This site poses a mixed chemical problem. A row of greasy methionines runs along a β-strand and into a loop, with charged residues, many of them acidic, close by. A binder has to cover the nonpolar side chains while satisfying the polar groups among them. The target is a VOC family protein from a Chloroflexota bacterium, possibly just one domain of it, and the binder is a 64-residue minibinder.

Target sequence: MPDTQPVPEGYATITPYLVVTDAPAYLDFLANAFDAVERMRMEMPDGEIGHAEVEIGDSVVMVSDATPPEFPPTIAQMHVYVEDVDSTFVVAVKAGATAVADPEDQPYGDRIARIVDPSGNRWSIATHIEDVDMDELARQMAEGEEG

Starting binder sequence: MKKISISIILQPLKRFSKRLKDYPNGIGIVTLPKEIFESEEEIKEFVKAFKKAKKGANVELIIR

Modelled complex:
């Protein structure tokens, strides 16, 4: 008769909680860059975000406004898989991110770009483009040129 | 994971309501898109639960 889930429906075991500068603008950034879909927003009377939650793909991300010095912005490093890293990278930069590394294919089958978002959090943005044979990868790395 | 449990949305309301005490004349706003609800009945159940959970806190609920 267990009807209470320790990990509630709609959440994974781990949920990122990003404390950010200018959370209303940051929520717009997530929507524009990653197609984040807002689940809720709790605004303080002055317009600051006390708590908000968005979905990016199958994951929930929590967001709130920083209140320094007690609660400074987080320094997070996020990794996100997307359908098309090339278009997501372009859109993220247009939405206010700073490009760190343009999209590039990696030998392990991901195409990866890197950005810093408007609040200073870092993101690697990836599209998995190939399931690489581990024996083939190991051979390529040992030889240095064969692909 | 596409649909959240509506009752879990009320969990952060307790913490949020506590913070509202720092704004004695202000109104907090909770906004939810109607797309997270499957039916009008689910909305009505949530509104009832929200009113109970917020108690006397000065907070408005917007579903749009």
């Amino acid at each position: 008769m267990p009807d209470t889930q320790p990990v509630p429906e709609g959440y994974a075991t781990i949920t990122p909680y990003l404390v950010v500068t200018d959370a209303p603008a940051y929520l717009d950034f997530l929507a524009n860059a990653f197609d984040a879909v807002e689940r809720m927003r709790m605004e303080m009377p002055d317009g600051e975000i006390g708590h908000a939650e968005v979905e990016i793909g199958d994951s929930v991300v929590m967001v709130s406004d920083a209140t320094p010095p007690e609660f400074p912005p987080t320094i997070a490093q996020m990794h996100v898989y997307v359908e098309d890293v090339d278009s997501t990278f372009v859109v993220a930069v247009k939405a206010g991110a700073t490009a760190v590394a343009d999209p590039e294919d990696q030998p392990y089958g991901d195409r990866i770009a890197r950005i810093v978002d408007p609040s200073g959090n870092r993101w690697s943005i990836a599209t998995h483009i190939e399931d690489v044979d581990m024996d083939e990868l190991a051979r390529q790395m040992a030889e240095g040129e064969e692909g | 994971m596409k649909k959240i449990s509506i009752s879990i949305i009320l969990q952060p309301l307790k913490r949020f309501s506590k913070r509202l005490k720092d704004y004695p004349n202000g109104i907090g706003i909770v906004t939810l898109p109607k797309e997270i609800f499957e039916s009008e009945e689910e909305i009505k159940e949530f509104v009832k639960a929200f009113k109970k959970a917020k108690k006397g806190a000065n907070v408005e609920l917007i579903i749009r």

Every structure and binding outcome here is a computed prediction, and none has been measured in an experiment.

At the start, the binder's first helix lies across the target's Met40, Met42 and Met44. Its first strand pairs with the target's, backbone to backbone, joining binder Ile29 to target Glu43 and binder Thr31 to target Arg41. Each mutant is made from, and compared with, the working design, meaning the best so far. All substitutions are in the binder.

## Mutant 1: I29K

I29K, in the binder's strand, gives a predicted gain and enters the working design. Lysine keeps the backbone hydrogen bond that isoleucine makes with the target's Glu43, and the backbone of binder Lys2 gains one to target Glu55. No salt bridge appears at position 29, but a positive charge plausibly suits its acidic neighbor.

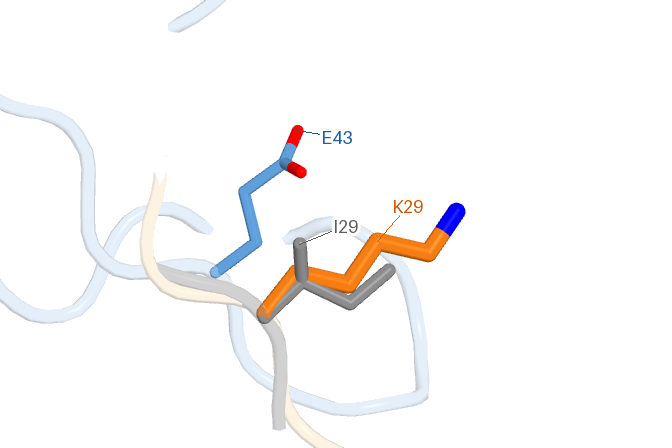
I29K beside the target's Glu43, with the old side chain in gray, the new one in orange and target residues in blue. These views use one predicted model apiece and draw its polar contacts as dashes; only those that persist from model to model count as bonds in the text.

## Mutant 2: R19M, G28Y, P33T

With R19M, G28Y and P33T, the modelled interaction gets weaker, so none is kept. In the helix, Met19 gives up arginine's contact with the target's Met44. In the strand, Tyr28 reaches target Met44 and Pro45, and Thr33 adds hydrogen bonds to the backbone of target Glu38 and Arg39. Binder Lys2 loses its bond to target Glu55. New hydrogen bonds do not guarantee a net benefit, though no single substitution can be blamed.

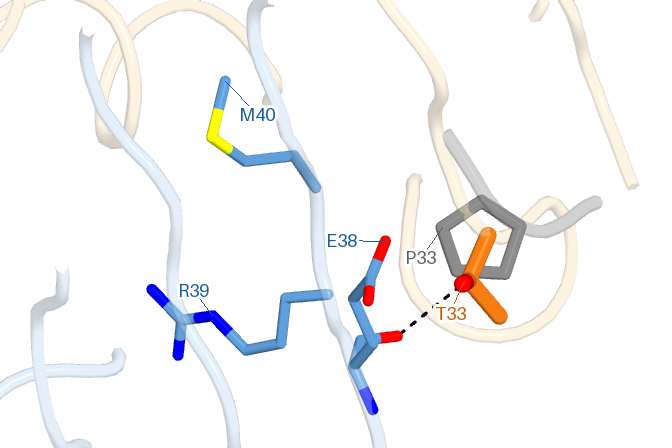
P33T with the target's Glu38, Arg39 and Met40.

## Mutant 3: M1L

M1L leaves predicted binding about the same, and Met1 stays. Both side chains touch the target's Val37, while leucine trades target Arg39 for Glu55. The chain's tip seems to accept either nonpolar residue.

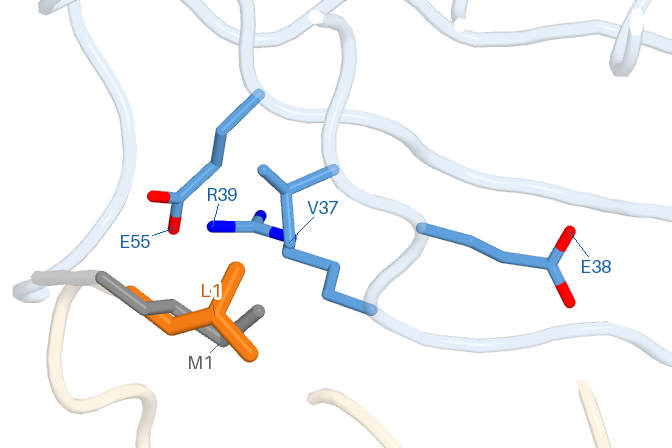
M1L near the target's Val37, Arg39 and Glu55.

## Mutant 4: I8T, L13F, I27T

When I8T, L13F and I27T are combined, the modelled interface improves, and all three are carried forward. In the helix, Thr8 keeps the target's Tyr11 but leaves Pro8, and Phe13 rests against target Met42, which leucine only grazes. Loop position 27 stays peripheral. Binder Lys29 also settles against target Glu43. An aromatic ring against methionine is a favorable pairing and a plausible contributor, but the credit belongs to the set.

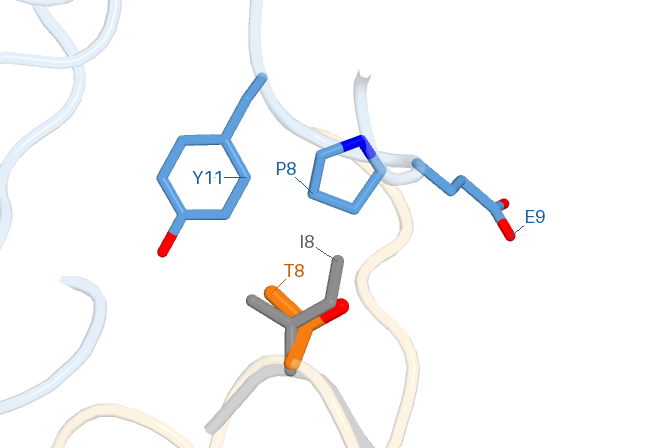
I8T with the target's Pro8, Glu9 and Tyr11.

## Mutant 5: K2H

K2H makes little predicted difference and is not adopted. Histidine keeps this loop position's backbone bond to the target's Glu55 and adds another hydrogen bond to that residue. It loses lysine's contact with target Gly10 and its bond to the Asp58 backbone. These exchanges may simply cancel.

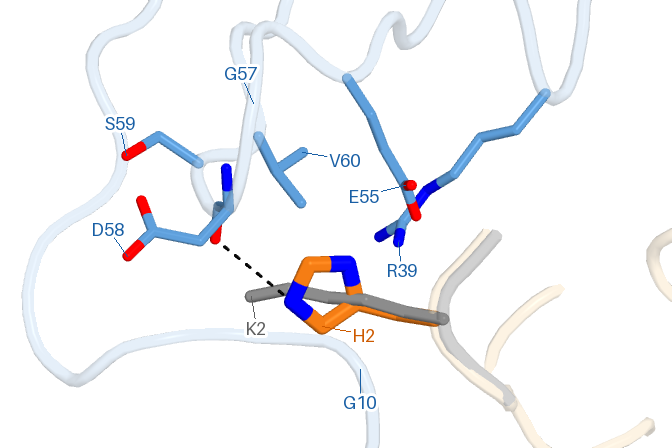
K2H among the target's Gly10, Glu55 and Asp58.

## Mutant 6: K29D

K29D is expected to hurt, so Lys29 remains. The backbone bond to the target's Glu43 survives, but aspartate loses lysine's side-chain contact and puts a negative charge beside that glutamate. Repulsion is the likely cause, consistent with the earlier predicted gain from lysine. A new salt bridge between binder Arg19 and target Glu48 does not make up for it.

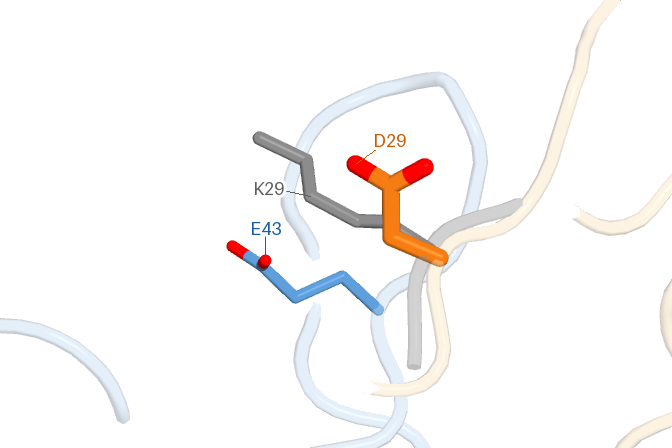
K29D next to the target's Glu43.

## Mutant 7: T8D

After T8D, the modelled interaction is essentially unchanged, and Thr8 is retained. Aspartate sits against the target's Tyr11 as threonine does. Unlike position 29, this spot tolerates an acid, so a charge has to be judged by its own surroundings.

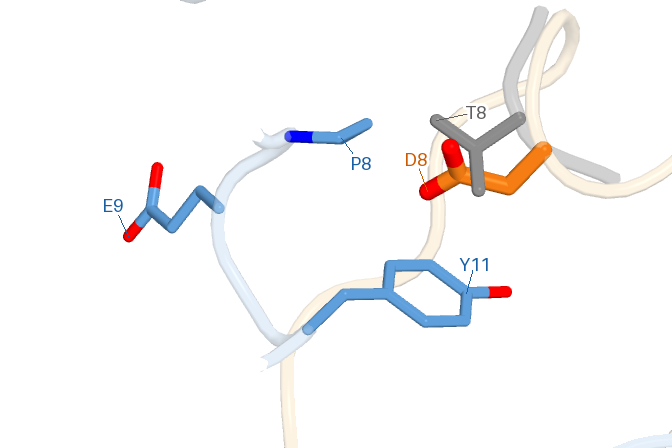
T8D near the target's Pro8, Glu9 and Tyr11.

## Mutant 8: K3S, I9M, T27L

Together, K3S, I9M and T27L are predicted to weaken binding, and they are dropped. Ser3, in the N-terminal loop, largely loses lysine's contact with the target's Glu9. Met9 and Leu27 remain as marginal as the residues they replace. Removing a long, positive side chain beside a glutamate could explain the result, but K3S is not tested alone.

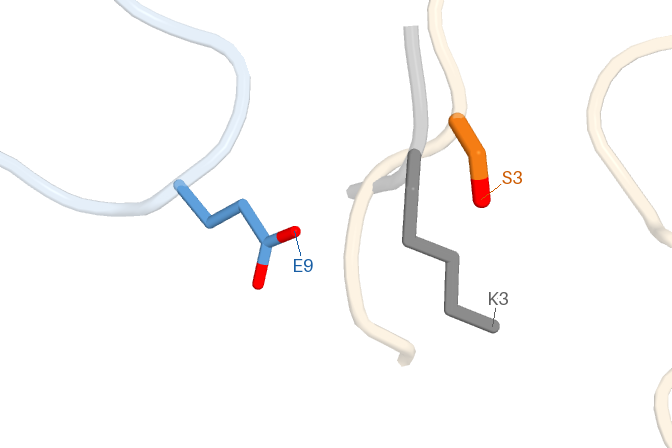
K3S beside the target's Glu9.

## Mutant 9: P12I

P12I is predicted to strengthen binding and joins the working design. Proline at this helix position touches the target's Met42 and His51; isoleucine holds both and also reaches Met40. A turn further along, binder Phe16 gains contact with target Gly50. The larger hydrocarbon probably fills the space among the methionines better, and removing a proline may also steady the helix.

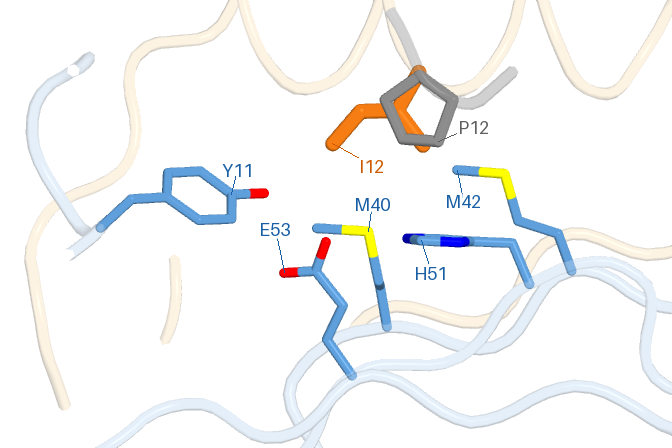
P12I with the target's Met40, Met42 and His51.

## Mutant 10: L20F

L20F brings a predicted loss, and Leu20 stays. Leucine, late in the helix, only brushes the target's Met44 and Pro45, whereas phenylalanine lies against Met44. The contacts do not explain the outcome, a caution against assuming that every ring placed on a methionine pays off.

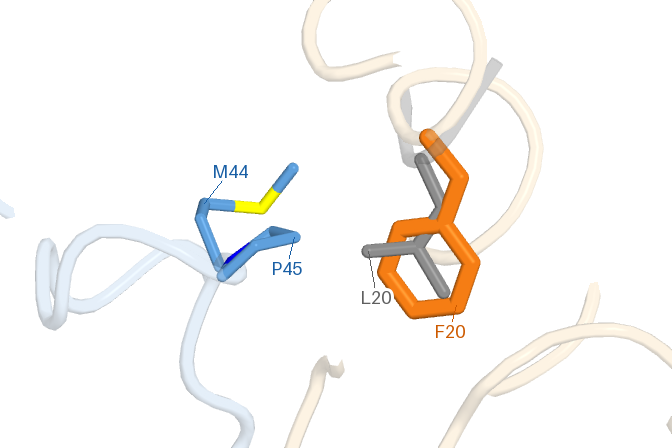
L20F near the target's Met44 and Pro45.

## Mutant 11: L32T

With L32T, the modelled interface deteriorates sharply, and the substitution is discarded. Leucine in the binder's strand covers the target's Met40, which the shorter, more polar threonine scarcely reaches. Binder Lys2 also loses its backbone bond to target Glu55. Because this substitution comes alone, it is good evidence that position 32 matters, probably by burying Met40.

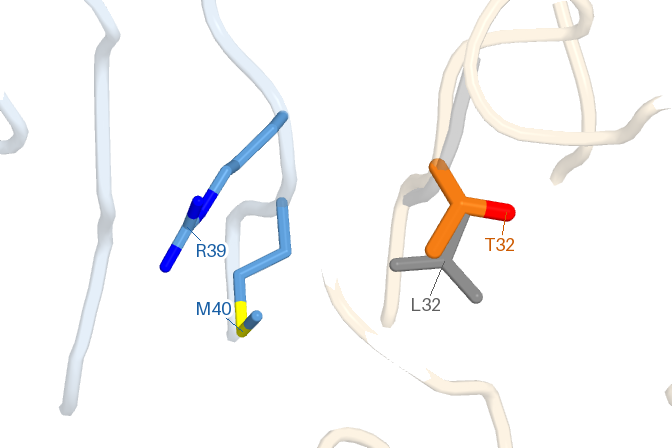
L32T with the target's Arg39 and Met40.

## Mutant 12: I12H, F16M, L32D

The combination of I12H, F16M and L32D produces a large predicted loss and is set aside. The original residues together cover the target's Met40, Met42 and Met44. The mutant cannot be placed reliably on the target, so its contacts are unknown. Putting histidine and aspartate into a greasy patch while removing a ring is a plausible cause, but their shares cannot be separated.

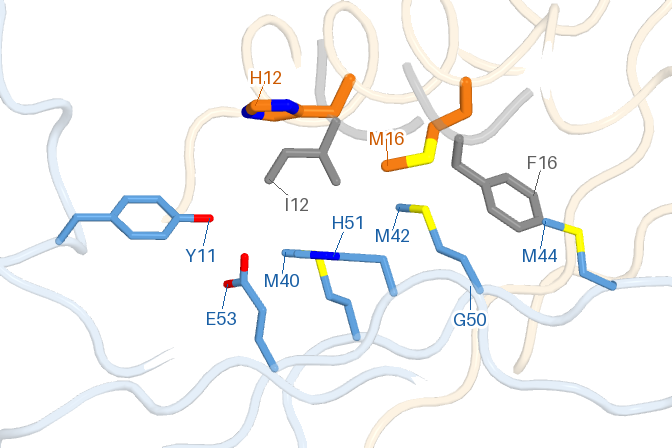
I12H and F16M, laid onto the earlier design's pose, with the target's Met40, Met42, Met44 and His51.

## Mutant 13: T27I

T27I has no appreciable effect on predicted binding, so Thr27 remains. Either residue only skims the target's Pro45. Since this reverses part of mutant 4, that mutant's predicted gain more likely comes from position 8, position 13 or both.

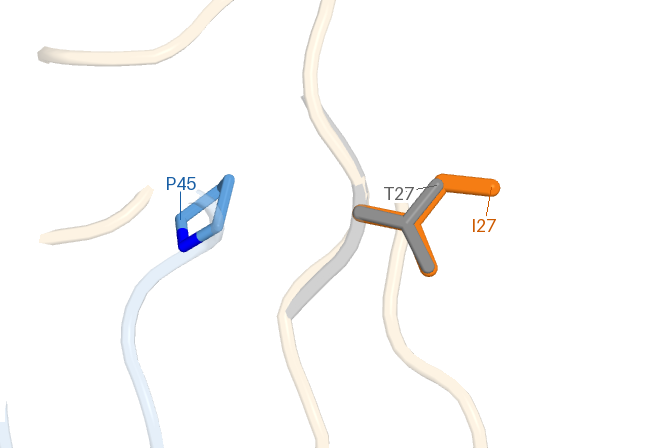
T27I near the target's Pro45.

## Mutant 14: K2Q, R19D, Y23I

Under K2Q, R19D and Y23I, the modelled interaction gets much weaker, and the working design stands. Gln2 keeps lysine's hydrogen bonds but has less contact with the target. Asp19 loses arginine's salt bridge to target Glu48 and its bond to the Gly50 backbone. Loop residue Ile23 touches target Met44 but lacks tyrosine's reach to Pro45 and Asp46. Reversing a charge near Glu48 looks costly, though any of the three may contribute.

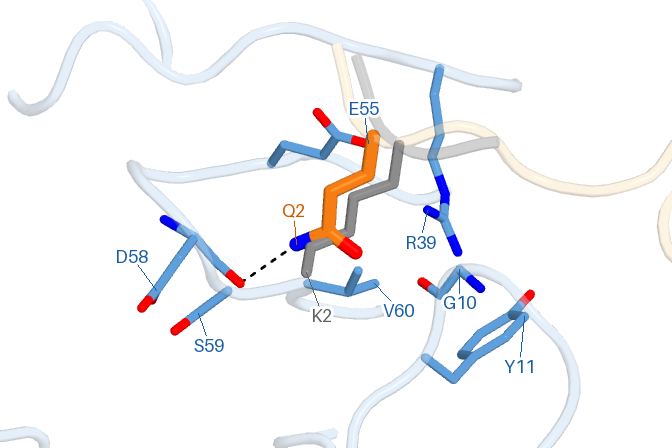
K2Q among the target's Gly10, Glu55, Asp58 and Val60.

## Mutant 15: I36V

I36V is predicted to be roughly neutral and is not kept. Both residues lean on the target's Arg39 from the loop after the binder's strand, so isoleucine's extra carbon seems dispensable.

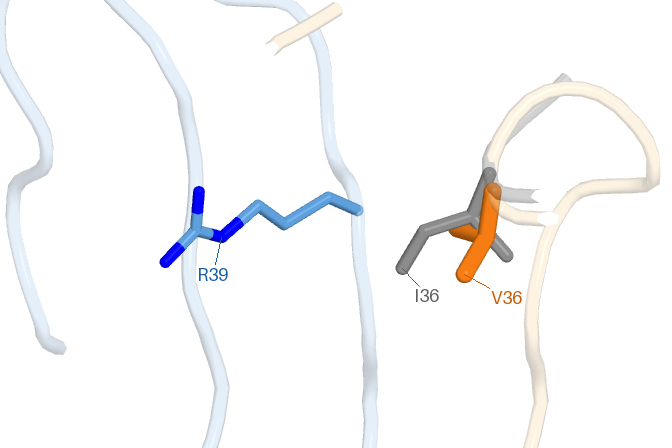
I36V beside the target's Arg39.

## Mutant 16: K2H, I9Q, Y23F

K2H, I9Q and Y23F are expected to hurt considerably, and none goes forward. His2 behaves much as in mutant 5, Gln9 hardly touches the target, and Phe23 keeps tyrosine's contacts with target Met44, Pro45 and Asp46. Elsewhere, binder Phe13 comes off target Met42 and binder Ile36 off target Arg39. K2H alone was neutral in an earlier working design, so suspicion falls on the other two or the combination. A polar residue at 9 might unsettle the helix, but the direct contacts explain little.

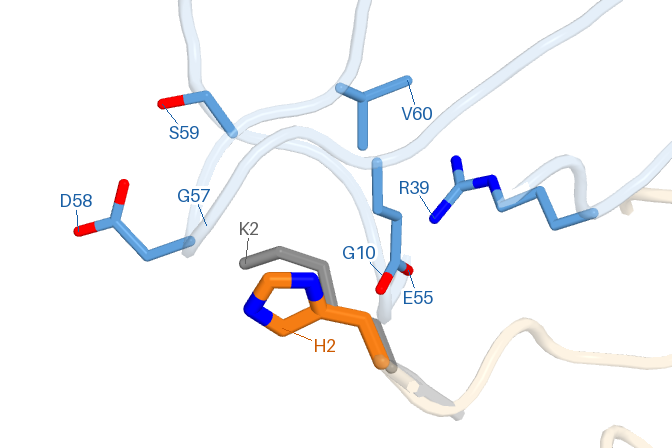
K2H with the target's Gly10, Glu55 and Asp58.

## Mutant 17: F13L, K29M, L32V

F13L, K29M and L32V give a steep predicted loss, leaving the working design as it is. Leu13 has no lasting contact with the target, Met29 loses the backbone bond to target Glu43, and Val32 shifts from target Met40 to Met42. Both the strand pairing and the nonpolar cover are disturbed, so the cause may be shared.

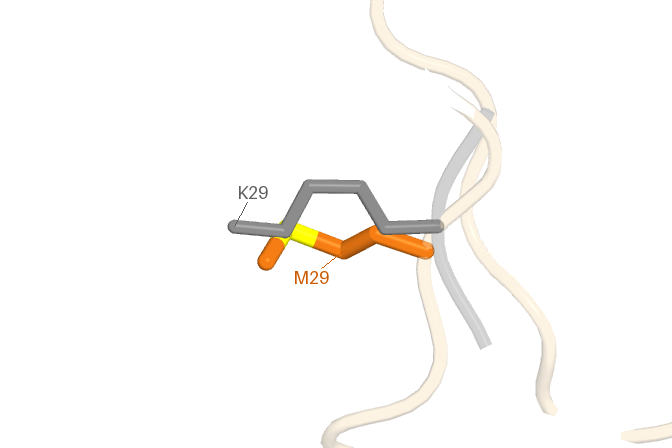
K29M, with the old binder laid onto the new pose and no target residue close enough to be drawn.

## Mutant 18: K3M, F13V, K29N

With K3M, F13V and K29N, the modelled interface deteriorates greatly, and these too are left behind. Met3 and Asn29 keep backbone bonds to the target's Gly10 and Glu43, but lose the lysines' contacts with target Glu9 and Glu43. Val13 only just reaches target Met42. Backbone pairing alone appears insufficient when two positive charges and a ring are removed together.

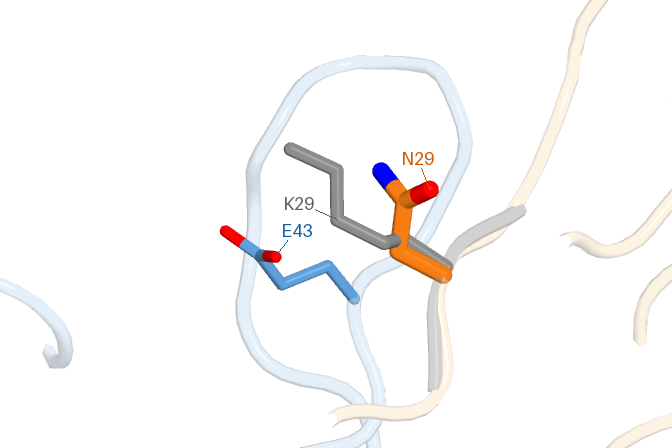
K29N next to the target's Glu43.

## Mutant 19: L32F

L32F leaves the modelled interaction about as strong as before, and Leu32 stays. Phenylalanine maintains contact with the target's Met40 and extends to Met42. Set beside threonine's result, this suggests that position 32 needs enough nonpolar bulk to cover Met40, with no evident reward for more.

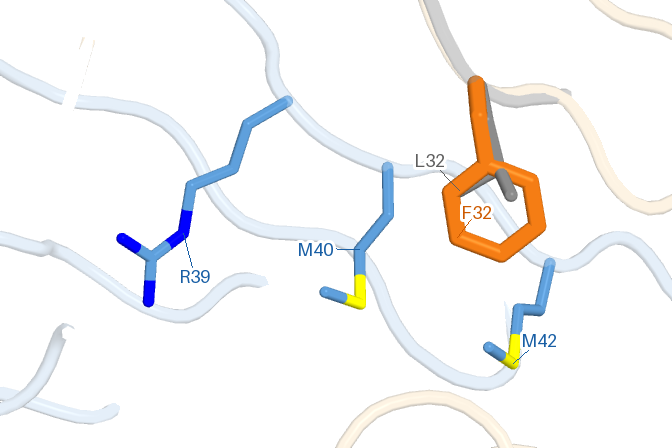
L32F with the target's Arg39, Met40 and Met42.

## The final design

The best design overall is mutant 9, which carries I8T, P12I, L13F, I27T and I29K. Its predicted binding is far stronger than that of the start, and its interface is modelled with confidence.

Final binder sequence: MKKISISTILQIFKRFSKRLKDYPNGTGKVTLPKEIFESEEEIKEFVKAFKKAKKGANVELIIR

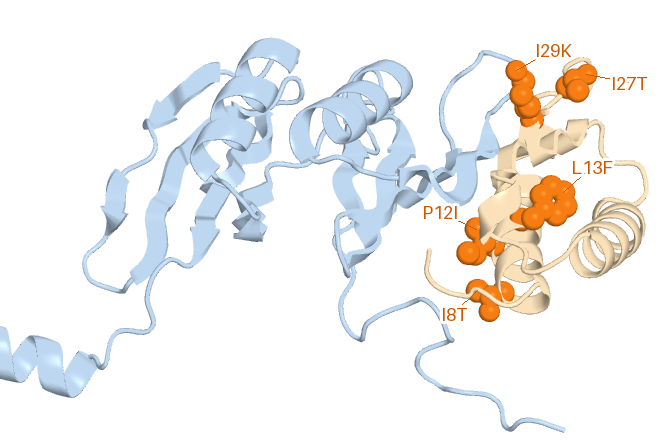
The whole final complex, with the target in pale blue, the binder in pale orange and side chains that differ from the start as orange spheres.

## What this target wants

The predictions favor nonpolar cover for the target's methionines, alongside backbone pairing from binder positions 29 and 31. The clearest evidence is for isoleucine at 12, against target Met40, Met42 and His51, and for leucine or phenylalanine at 32, over Met40. Binder Phe13, Phe16 and Tyr23 extend the cover across target Met42 and Met44, although they are only changed in combinations.

Around that patch, the predictions favor positive side chains near the target's glutamates. Binder Lys29 beside target Glu43 is supported by single substitutions; binder Arg19 near target Glu48 and binder Lys3 near target Glu9 are less certain. Binder positions 1, 2, 8, 27 and 36 tolerate the single substitutions tried there.

The predictions argue against an acid at 29, a small polar residue at 32, phenylalanine at 20, and stripping several nonpolar contacts from the methionine patch at once.